# Pairing a minibinder with a strand of a Roadblock/LAMTOR2 protein

An arginine at the start of an exposed strand was the most distinctive residue of this site, offering a binder backbone hydrogen bonds, a long side chain to lean on and a positive charge. It belonged to a bacterial Roadblock/LAMTOR2 domain-containing protein, in which a loop joined that strand to a neighbouring, partly hydrophobic helix.

Target sequence: MAFSQEKIPAPQRLIEEEIAKVVNLGNIRAAFLFSEEGLSLAEVPGDNTTSVSQALELALSVQDAVNLLNEREQLQGTRELIFVTHSRTRYVIRYFKAFAQRVTLVLIVPPGKTYRAHTNRIIRAIKNISKL

Starting minibinder, 63 residues: KSKEELVKILKKGQKNGLYIEKEDDSELEASSNKLFYTDKDGKVYEFESDEIEELVDFFFKVQ

Modelled complex:
């Protein structure tokens, strides 16, 4: 059965393909995209170091602080949060608008790796896909 | 109303490192010996390592 939406590749698959290209470069170990409600929109766990549930738990543990920052209309919202672990791995959390909502991207970045250009590439791909 | 939650997150992050960037390019940084707020114009406000509550109060007063 052909549906008009099925003729267009599912957004999750397209997102995961773009993220996988970036993960294969080695600067980003894994990436996870969540809806505003916390539903998984894309998962690229890379080399099996982190699960979706671990990434979600981190995003939720800081969510109250992020919500407080966003409740004041005079304060600008949070764009990026970086949480450093004891192993010096960084969880880079980016917030942006896609799919008509504020989505959360969680990136796992190995010690010593640059990440910002790769993060921006992934976000641009997600925004472009959300418009299809 | 949840300034205490931001204080808790910053205290956790102070041990290893926590960085928050706002859409206006202002920043908060908390790590083992660093506690900074950088405003949207690039001015840096340094806080002592035990002044997380003061940093949070200051952060929410800058508009």
């Amino acid at each position: 059965m052909a549906f008009s939406q099925e003729k267009i590749p599912a957004p999750q698959r397209l997102i995961e393909e773009e993220i996988a290209k970036v993960v294969n470069l080695g600067n980003i170990r894994a990436a996870f995209l969540f809806s505003e409600e916390g539903l998984s929109l894309a998962e690229v766990p890379g080399d099996n170091t982190t699960s979706v549930s671990q990434a979600l738990e981190l995003a939720l543990s800081v969510q109250d602080a992020v919500n407080l920052l966003n409740e004041r209309e005079q304060l600008q919202g949070t764009r990026e949060l970086i949480f450093v672990t004891h192993s010096r791995t960084r969880y880079v959390i980016r917030y942006f608008k896609a799919f008509a909502q504020r989505v959360t991207l969680v990136l796992i970045v190995p010690p010593g790796k640059t990440y910002r250009a790769h993060t921006n590439r992934i976000i641009r791909a997600i925004k472009n896909i959300s418009k299809l | 109303k949840s300034k205490e939650e931001l204080v808790k997150i910053l205290k956790k992050g102070q041990k290893n490192g926590l960085y928050i960037e706002k859409e206006d390019d202002s920043e908060l940084e908390a790590s083992s010996n660093k506690l900074f707020y950088t405003d949207k114009d690039g001015k840096v406000y340094e806080f002592e390592s035990d002044e997380i509550e003061e940093l949070v109060d200051f952060f929410f007063k800058v508009q």

Every structure and outcome described here was computed, and none was measured in a laboratory.

In the starting model, binder residues Gly17 to Glu23 ran alongside the target from Val84 back to Gly77, pairing backbone to backbone and passing the arginine, Arg79, on the way. Both binder helices also touched the target. Each trial made one or more replacements in the current lead, the best design up to that point, and was judged against it.

## The paired strand and its surroundings

Trial 1 made Asp24His + Asp25Gln, and the variant was predicted to bind far worse than the starting design. Binder Asp25 had formed a salt bridge with target Arg79, whereas Asp24, in the preceding loop, had no lasting partner. The variant could not be placed reliably on the target. Losing the charge pair may have contributed, but the effects of the two replacements could not be separated.

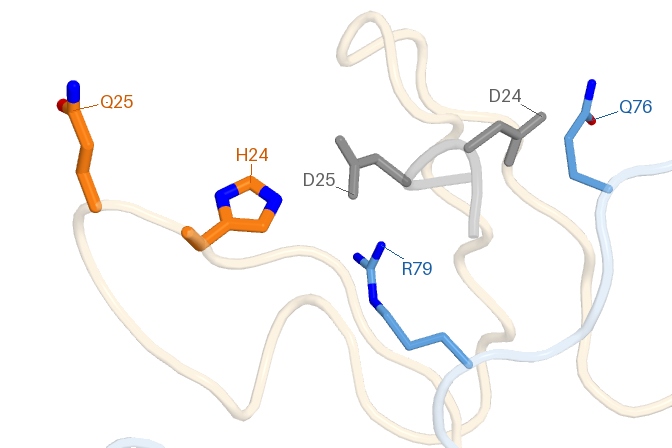
Asp24His + Asp25Gln is overlaid on the earlier pose near target Gln76 and Arg79, with old side chains in gray, new ones in orange and target residues in blue. In every panel, a dashed line is a polar contact in that particular model; the text counts only contacts that most of the models share.

When Lys1Arg was made in trial 2, the binder was expected to bind worse. Its first residue had made no consistent contact with the target, and arginine preserved the positive charge, yet the modelled binding position became uncertain. The contacts did not explain this result.

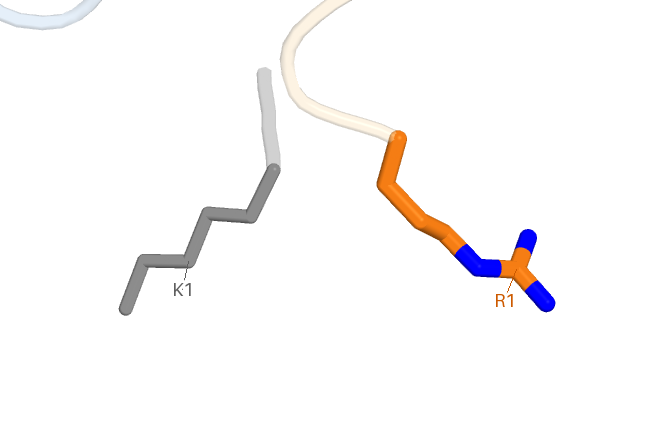
Lys1Arg is shown with no target residue near enough to be drawn.

With Ile20Leu installed in trial 3, the design was modelled as a far inferior binder. Ile20, in the binder's first strand, had rested against target Leu81, and with leucine no dependable arrangement emerged. The two side chains are the same size, but isoleucine branches closer to the backbone and generally favors strands, so shape and strand preference plausibly mattered here.

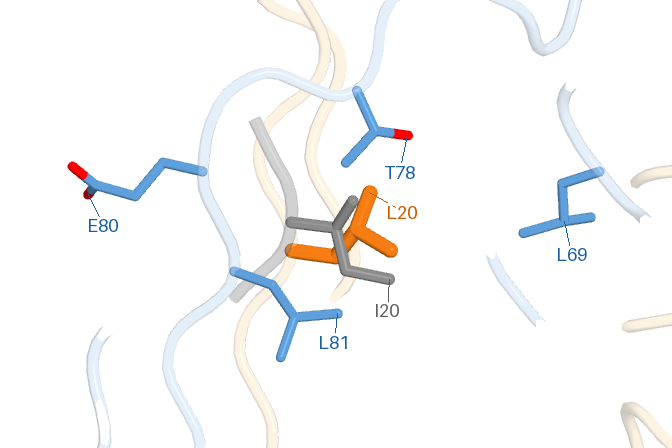
Ile20Leu is shown among target Leu69, Thr78, Glu80 and Leu81.

Carrying Lys12Met in trial 4, the design was predicted to be a weaker binder than the current lead. Lys12, in the binder's first helix, had only grazed target Phe83. Methionine might be expected to suit an aromatic neighbour, but the variant had no well-defined position on the target. So faint a contact offered little explanation.

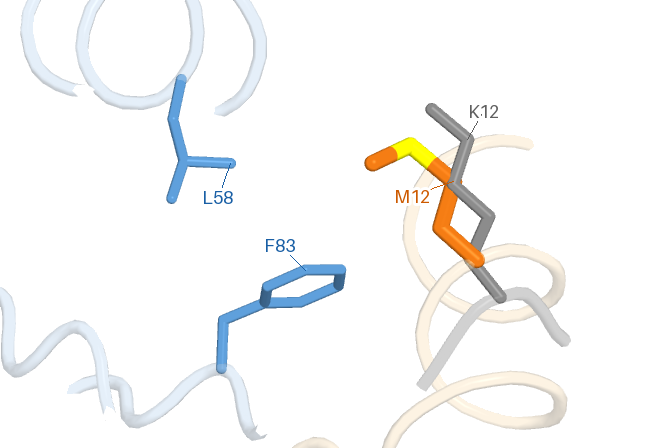
Lys12Met is shown near target Leu58 and Phe83.

The binder bearing Glu23Val, in trial 5, greatly underperformed the current lead in the prediction. Glu23, in the loop after the binder's first strand, had lain against target Gly77 and Arg79 and hydrogen-bonded to both through its backbone. With valine, the complex could not be modelled with confidence. A long acidic side chain probably suited this polar spot beside an arginine better than a short hydrophobic one. The starting design remained the current lead.

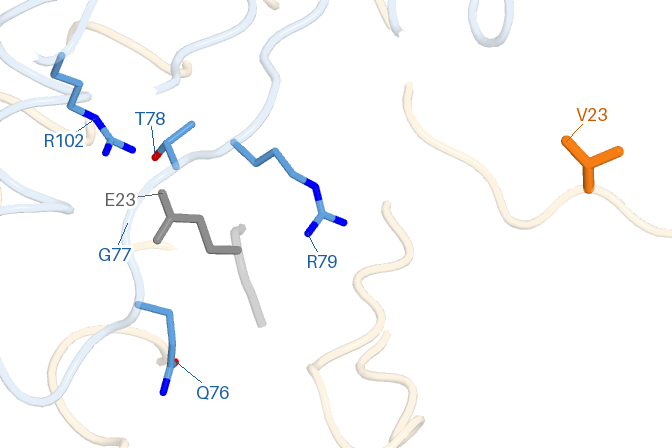
Glu23Val is overlaid on the earlier pose beside target Gln76, Gly77, Thr78, Arg79 and Arg102.

## The face between the target's helix and strand

Trial 6, Ile9Phe, was a predicted improvement on the current lead. Ile9, in the binder's first helix, had scarcely reached target Ser61, Val62 and Ala65. Phenylalanine settled against Val62 and Ala65 on the target helix and Leu81 on its strand, suggesting that the larger ring filled hydrophobic space between them. Binder Leu6 also gained contact with target Leu69, while binder Leu18 and Phe60 drew away from target Phe83 and Leu75, respectively. Ile9Phe was carried forward.

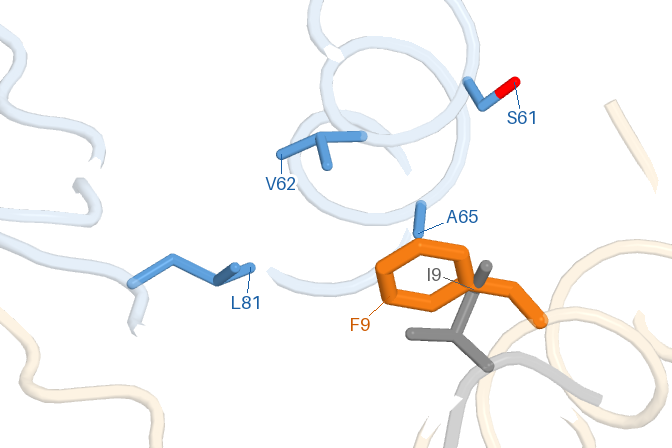
Ile9Phe is shown with target Ser61, Val62, Ala65 and Leu81.

The Asn16His variant of trial 7 was computed to bind far worse. In the current lead, Asn16 at the end of the binder's first helix had nestled against target Val84, Thr85 and His86. Histidine kept His86 but exchanged the others for Phe83. The bulkier ring may have fitted the end of the target strand poorly, and gains elsewhere, including a salt bridge from binder Glu21 to target Arg116, did not compensate.

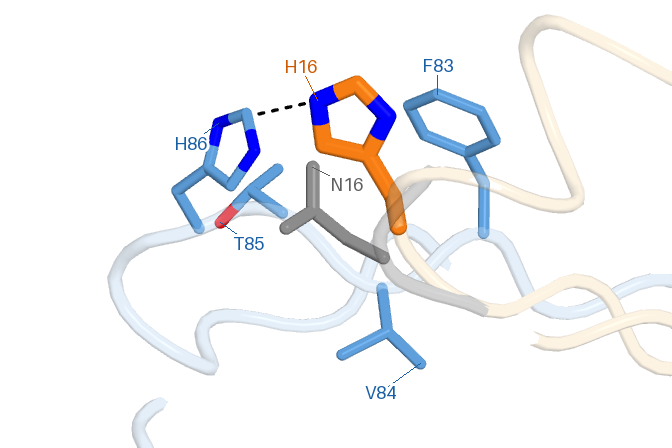
Asn16His is shown beside target Phe83, Val84, Thr85 and His86.

Once Leu18Gln was made in trial 8, the binder was expected to bind far worse. Leu18, on the binder's first strand, had leaned on target Leu81, and the variant found no convincing placement. A likely reason was the cost of burying a polar amide against a hydrophobic surface that could not replace its hydrogen bonds to water.

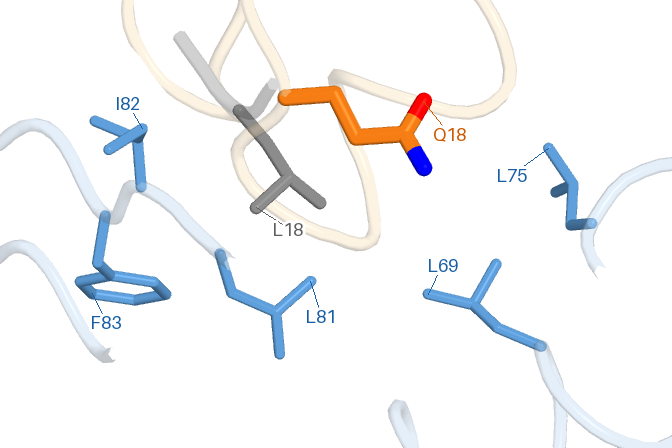
Leu18Gln is shown with target Leu69, Leu75, Leu81, Ile82 and Phe83.

With Phe9Asp installed in trial 9, the prediction was for a far inferior binder. The ring that had bridged target Val62, Ala65 and Leu81 gave way to a short, charged side chain, and the binding position became uncertain. The order at binder position 9, phenylalanine above isoleucine and aspartate far below phenylalanine, was consistent with a preference for hydrophobic bulk. Phe9 stayed.

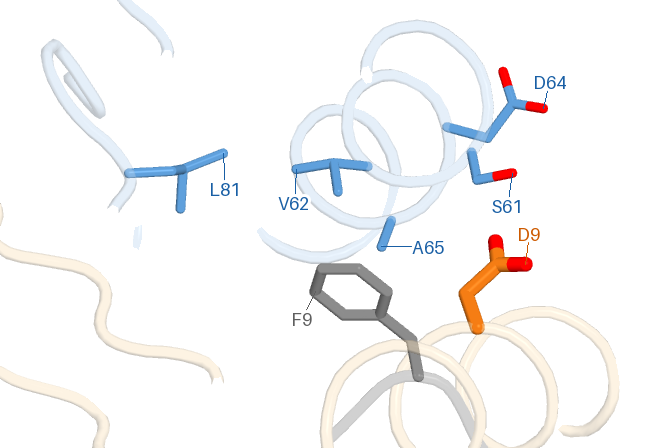
Phe9Asp is shown near target Ser61, Val62, Asp64, Ala65 and Leu81.

## Around the target's connecting loop

Carrying Gln63Gly in trial 10, the design was predicted to bind about as well as the current lead. The binder's terminal glutamine had merely brushed target Glu71 and Glu73, and glycine made similarly light contact with Arg72. Elsewhere, binder Ser2 met target Leu68 and binder Tyr19 left target Val84. The terminal side chain appeared to contribute little, and the replacement was not kept.

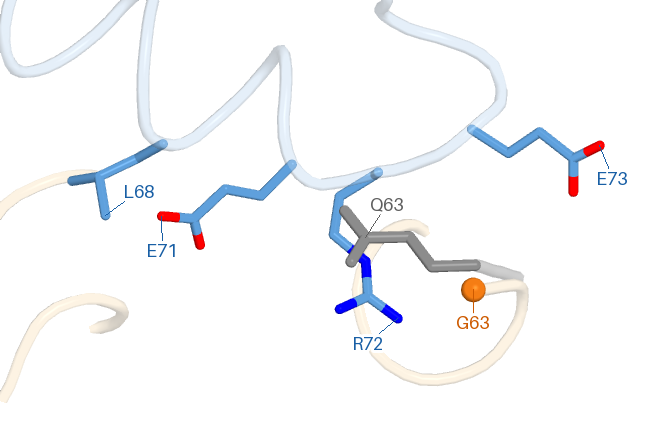
Gln63Gly is shown near target Leu68, Glu71, Arg72 and Glu73.

The binder bearing Tyr19Val + Glu23Asn, in trial 11, fell far short of the current lead in the model. Binder Val19 retained the backbone hydrogen bond to target Ile82 but lost the tyrosine's packing against Ile82 and Val84. Binder Asn23 stayed against target Gly77 and Arg79, though its backbone no longer bonded to Arg79. Either the smaller strand residue or the shorter, uncharged loop residue could have been responsible.

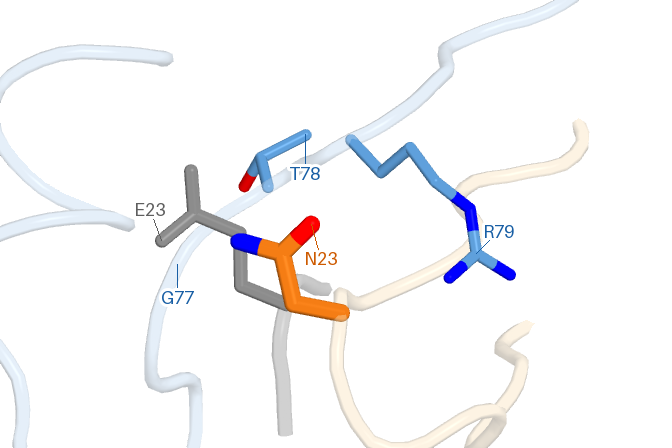
Glu23Asn is shown with target Gly77, Thr78 and Arg79.

Trial 12, Glu23Leu, was a large predicted regression from the current lead. Leucine preserved the contacts and backbone hydrogen bonds with target Gly77 and Arg79, and even reached Gln76. However, packing was lost elsewhere, between binder Lys12, Tyr19 and Glu21 and target Phe83, Val84 and Arg79, respectively. Valine, asparagine and leucine had all removed a negative charge near Arg79, a plausible common cause, although Glu23 itself had shown no salt bridge.

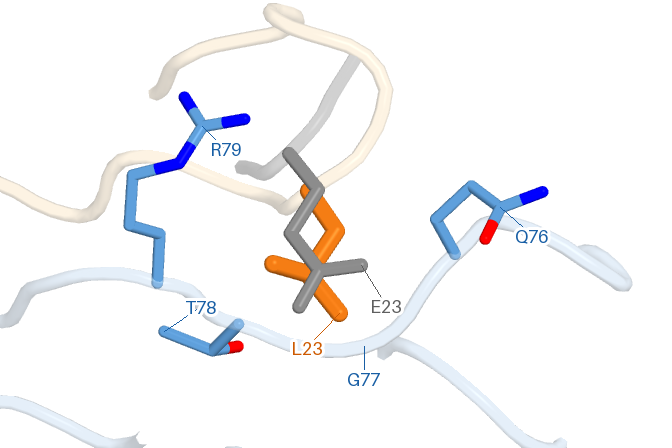
Glu23Leu is shown beside target Gln76, Gly77, Thr78 and Arg79.

The Asp24Leu variant of trial 13 was predicted to bind far worse. Binder Asp24 had no persistent target contact to lose, yet the variant could not be positioned reliably, so the contacts gave no explanation. Aspartate often stabilizes turns, and a role in shaping the binder's loop would fit both this result and trial 1. The current lead still differed from the start only by Ile9Phe.

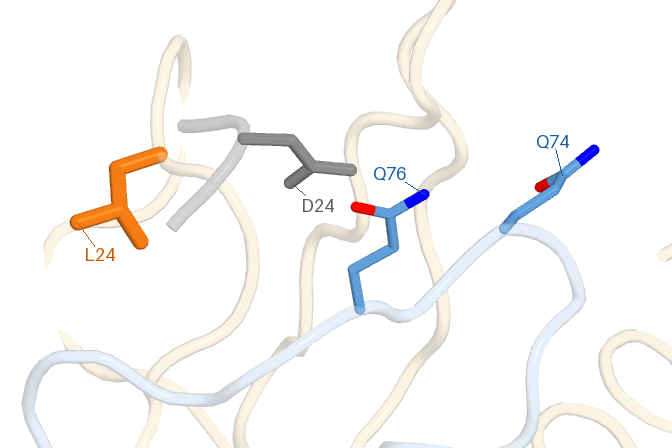
Asp24Leu is overlaid on the earlier pose near target Gln74 and Gln76.

## The binder's second helix and the strand's charged side

When Phe59Tyr was made in trial 14, the binder was expected to bind better. In the current lead, Phe59 of the binder's second helix had touched target Leu75. Tyrosine instead lay against target Leu69 and hydrogen-bonded to its backbone. Binder Leu18, Ile20 and Phe60 gained packing with target Phe83, Leu69 and Leu68, respectively, while binder Lys22 lost its hold on target Leu75 and Gln76. The hydroxyl may have supplied a polar anchor without sacrificing the aromatic surface. Phe59Tyr joined the current lead.

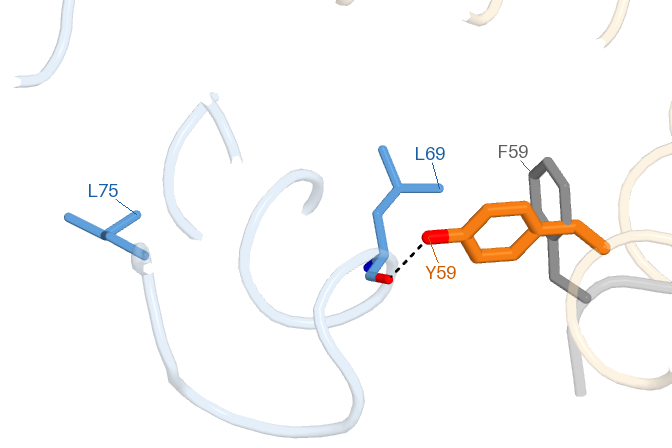
Phe59Tyr is shown with target Leu69 and Leu75.

With Glu21Val + Ser32Pro installed in trial 15, the design was modelled as a superior binder. Binder Glu21 had formed a salt bridge with target Arg79 but also sat near the like charge of Glu80. Valine kept the backbone hydrogen bonds to both and rested against Glu80. Binder Lys22 regained its bond to the backbone of target Gln76, although other contacts lapsed, including the bond from the binder's Glu23 backbone to Arg79.

Relief of repulsion and valine's strand preference may have outweighed the lost salt bridge. Binder position 32 had no regular target contact before or after, but proline could have stiffened its loop, so neither replacement could be credited alone. Both were carried forward.

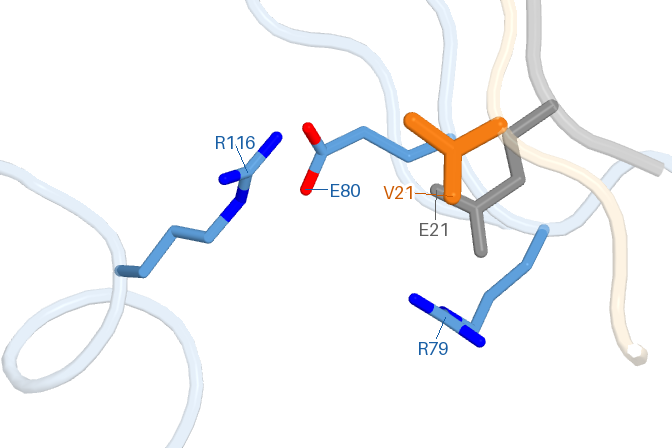
Glu21Val is shown with target Arg79, Glu80 and Arg116.

Carrying Phe60Asn in trial 16, the design was predicted to be a stronger binder than the current lead. Phe60, in the binder's second helix, had by then been lying against the polar target residue Gln74, and asparagine made no sustained contact. No new interaction accounted for the gain, though a small polar residue may have suited this rim better than a large hydrophobic ring. Phe60Asn was kept.

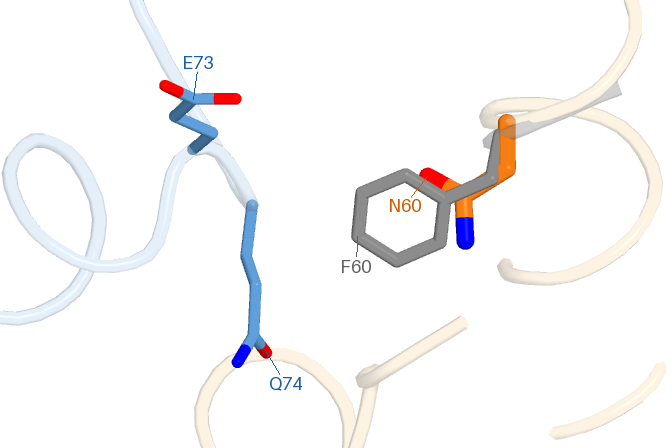
Phe60Asn is shown near target Glu73 and Gln74.

The binder bearing Tyr19Ile + Val21Asn, in trial 17, performed much like the current lead in the prediction. Binder Ile19 still touched target Ile82 but no longer Val84, while binder Asn21 traded packing against target Glu80 for a hydrogen bond to it. Backbone pairing survived at both positions. The replacements may each have been tolerated, or their effects may have cancelled, and neither was retained.

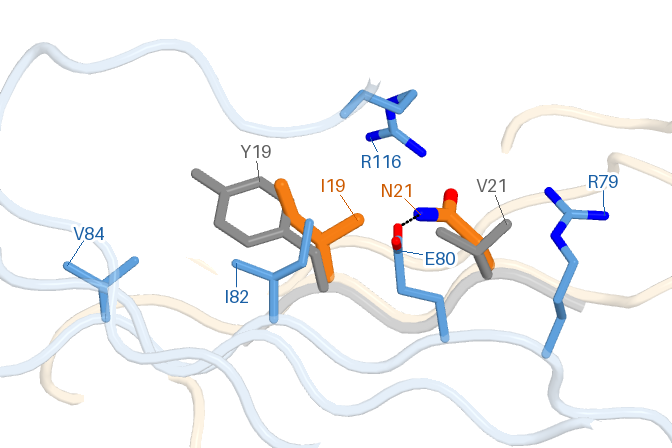
Tyr19Ile + Val21Asn is shown with target Arg79, Glu80, Ile82, Val84 and Arg116.

## The whole interface

The best design overall came from trial 16 and carried Ile9Phe + Glu21Val + Ser32Pro + Phe59Tyr + Phe60Asn. It was predicted to bind far better than the start, with a confidently modelled interface.

Final sequence: KSKEELVKFLKKGQKNGLYIVKEDDSELEASPNKLFYTDKDGKVYEFESDEIEELVDFYNKVQ

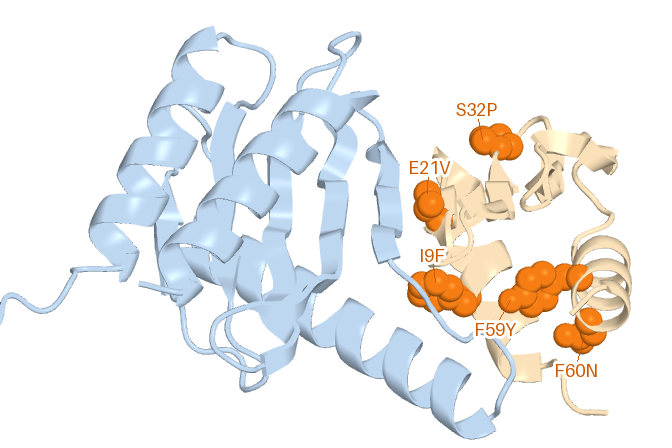
The final complex is shown with the target in pale blue, the binder in pale orange and the side chains that differ from the start as orange spheres.

The predictions favored a binder whose residues 17 to 23 paired with the target backbone from Val84 to Gly77, with hydrophobic side chains covering the surface around target Leu81. That meant a large aromatic residue at binder position 9, leucine at 18 and isoleucine at 20. In the final model, binder Leu6 extended this cover over target Leu69 and Leu75, and binder Tyr19 lay across target Ile82 and Val84. Tyrosine was preferred at binder position 59, although it ended up against target Leu75 without its earlier hydrogen bond.

Around that core, the predictions favored asparagine at binder positions 16 and 60, and an acidic run from Glu23 to Asp25, with Asp25 paired to target Arg79. An uncharged residue at binder position 21 appeared to suit target Glu80, though it was tested only alongside other replacements. The changes to avoid, as modelled, were polar or charged side chains at positions 9 and 18, altered branching at 20, a bulkier ring at 16, and removal of the acidic residues where the binder turned past the target's arginine.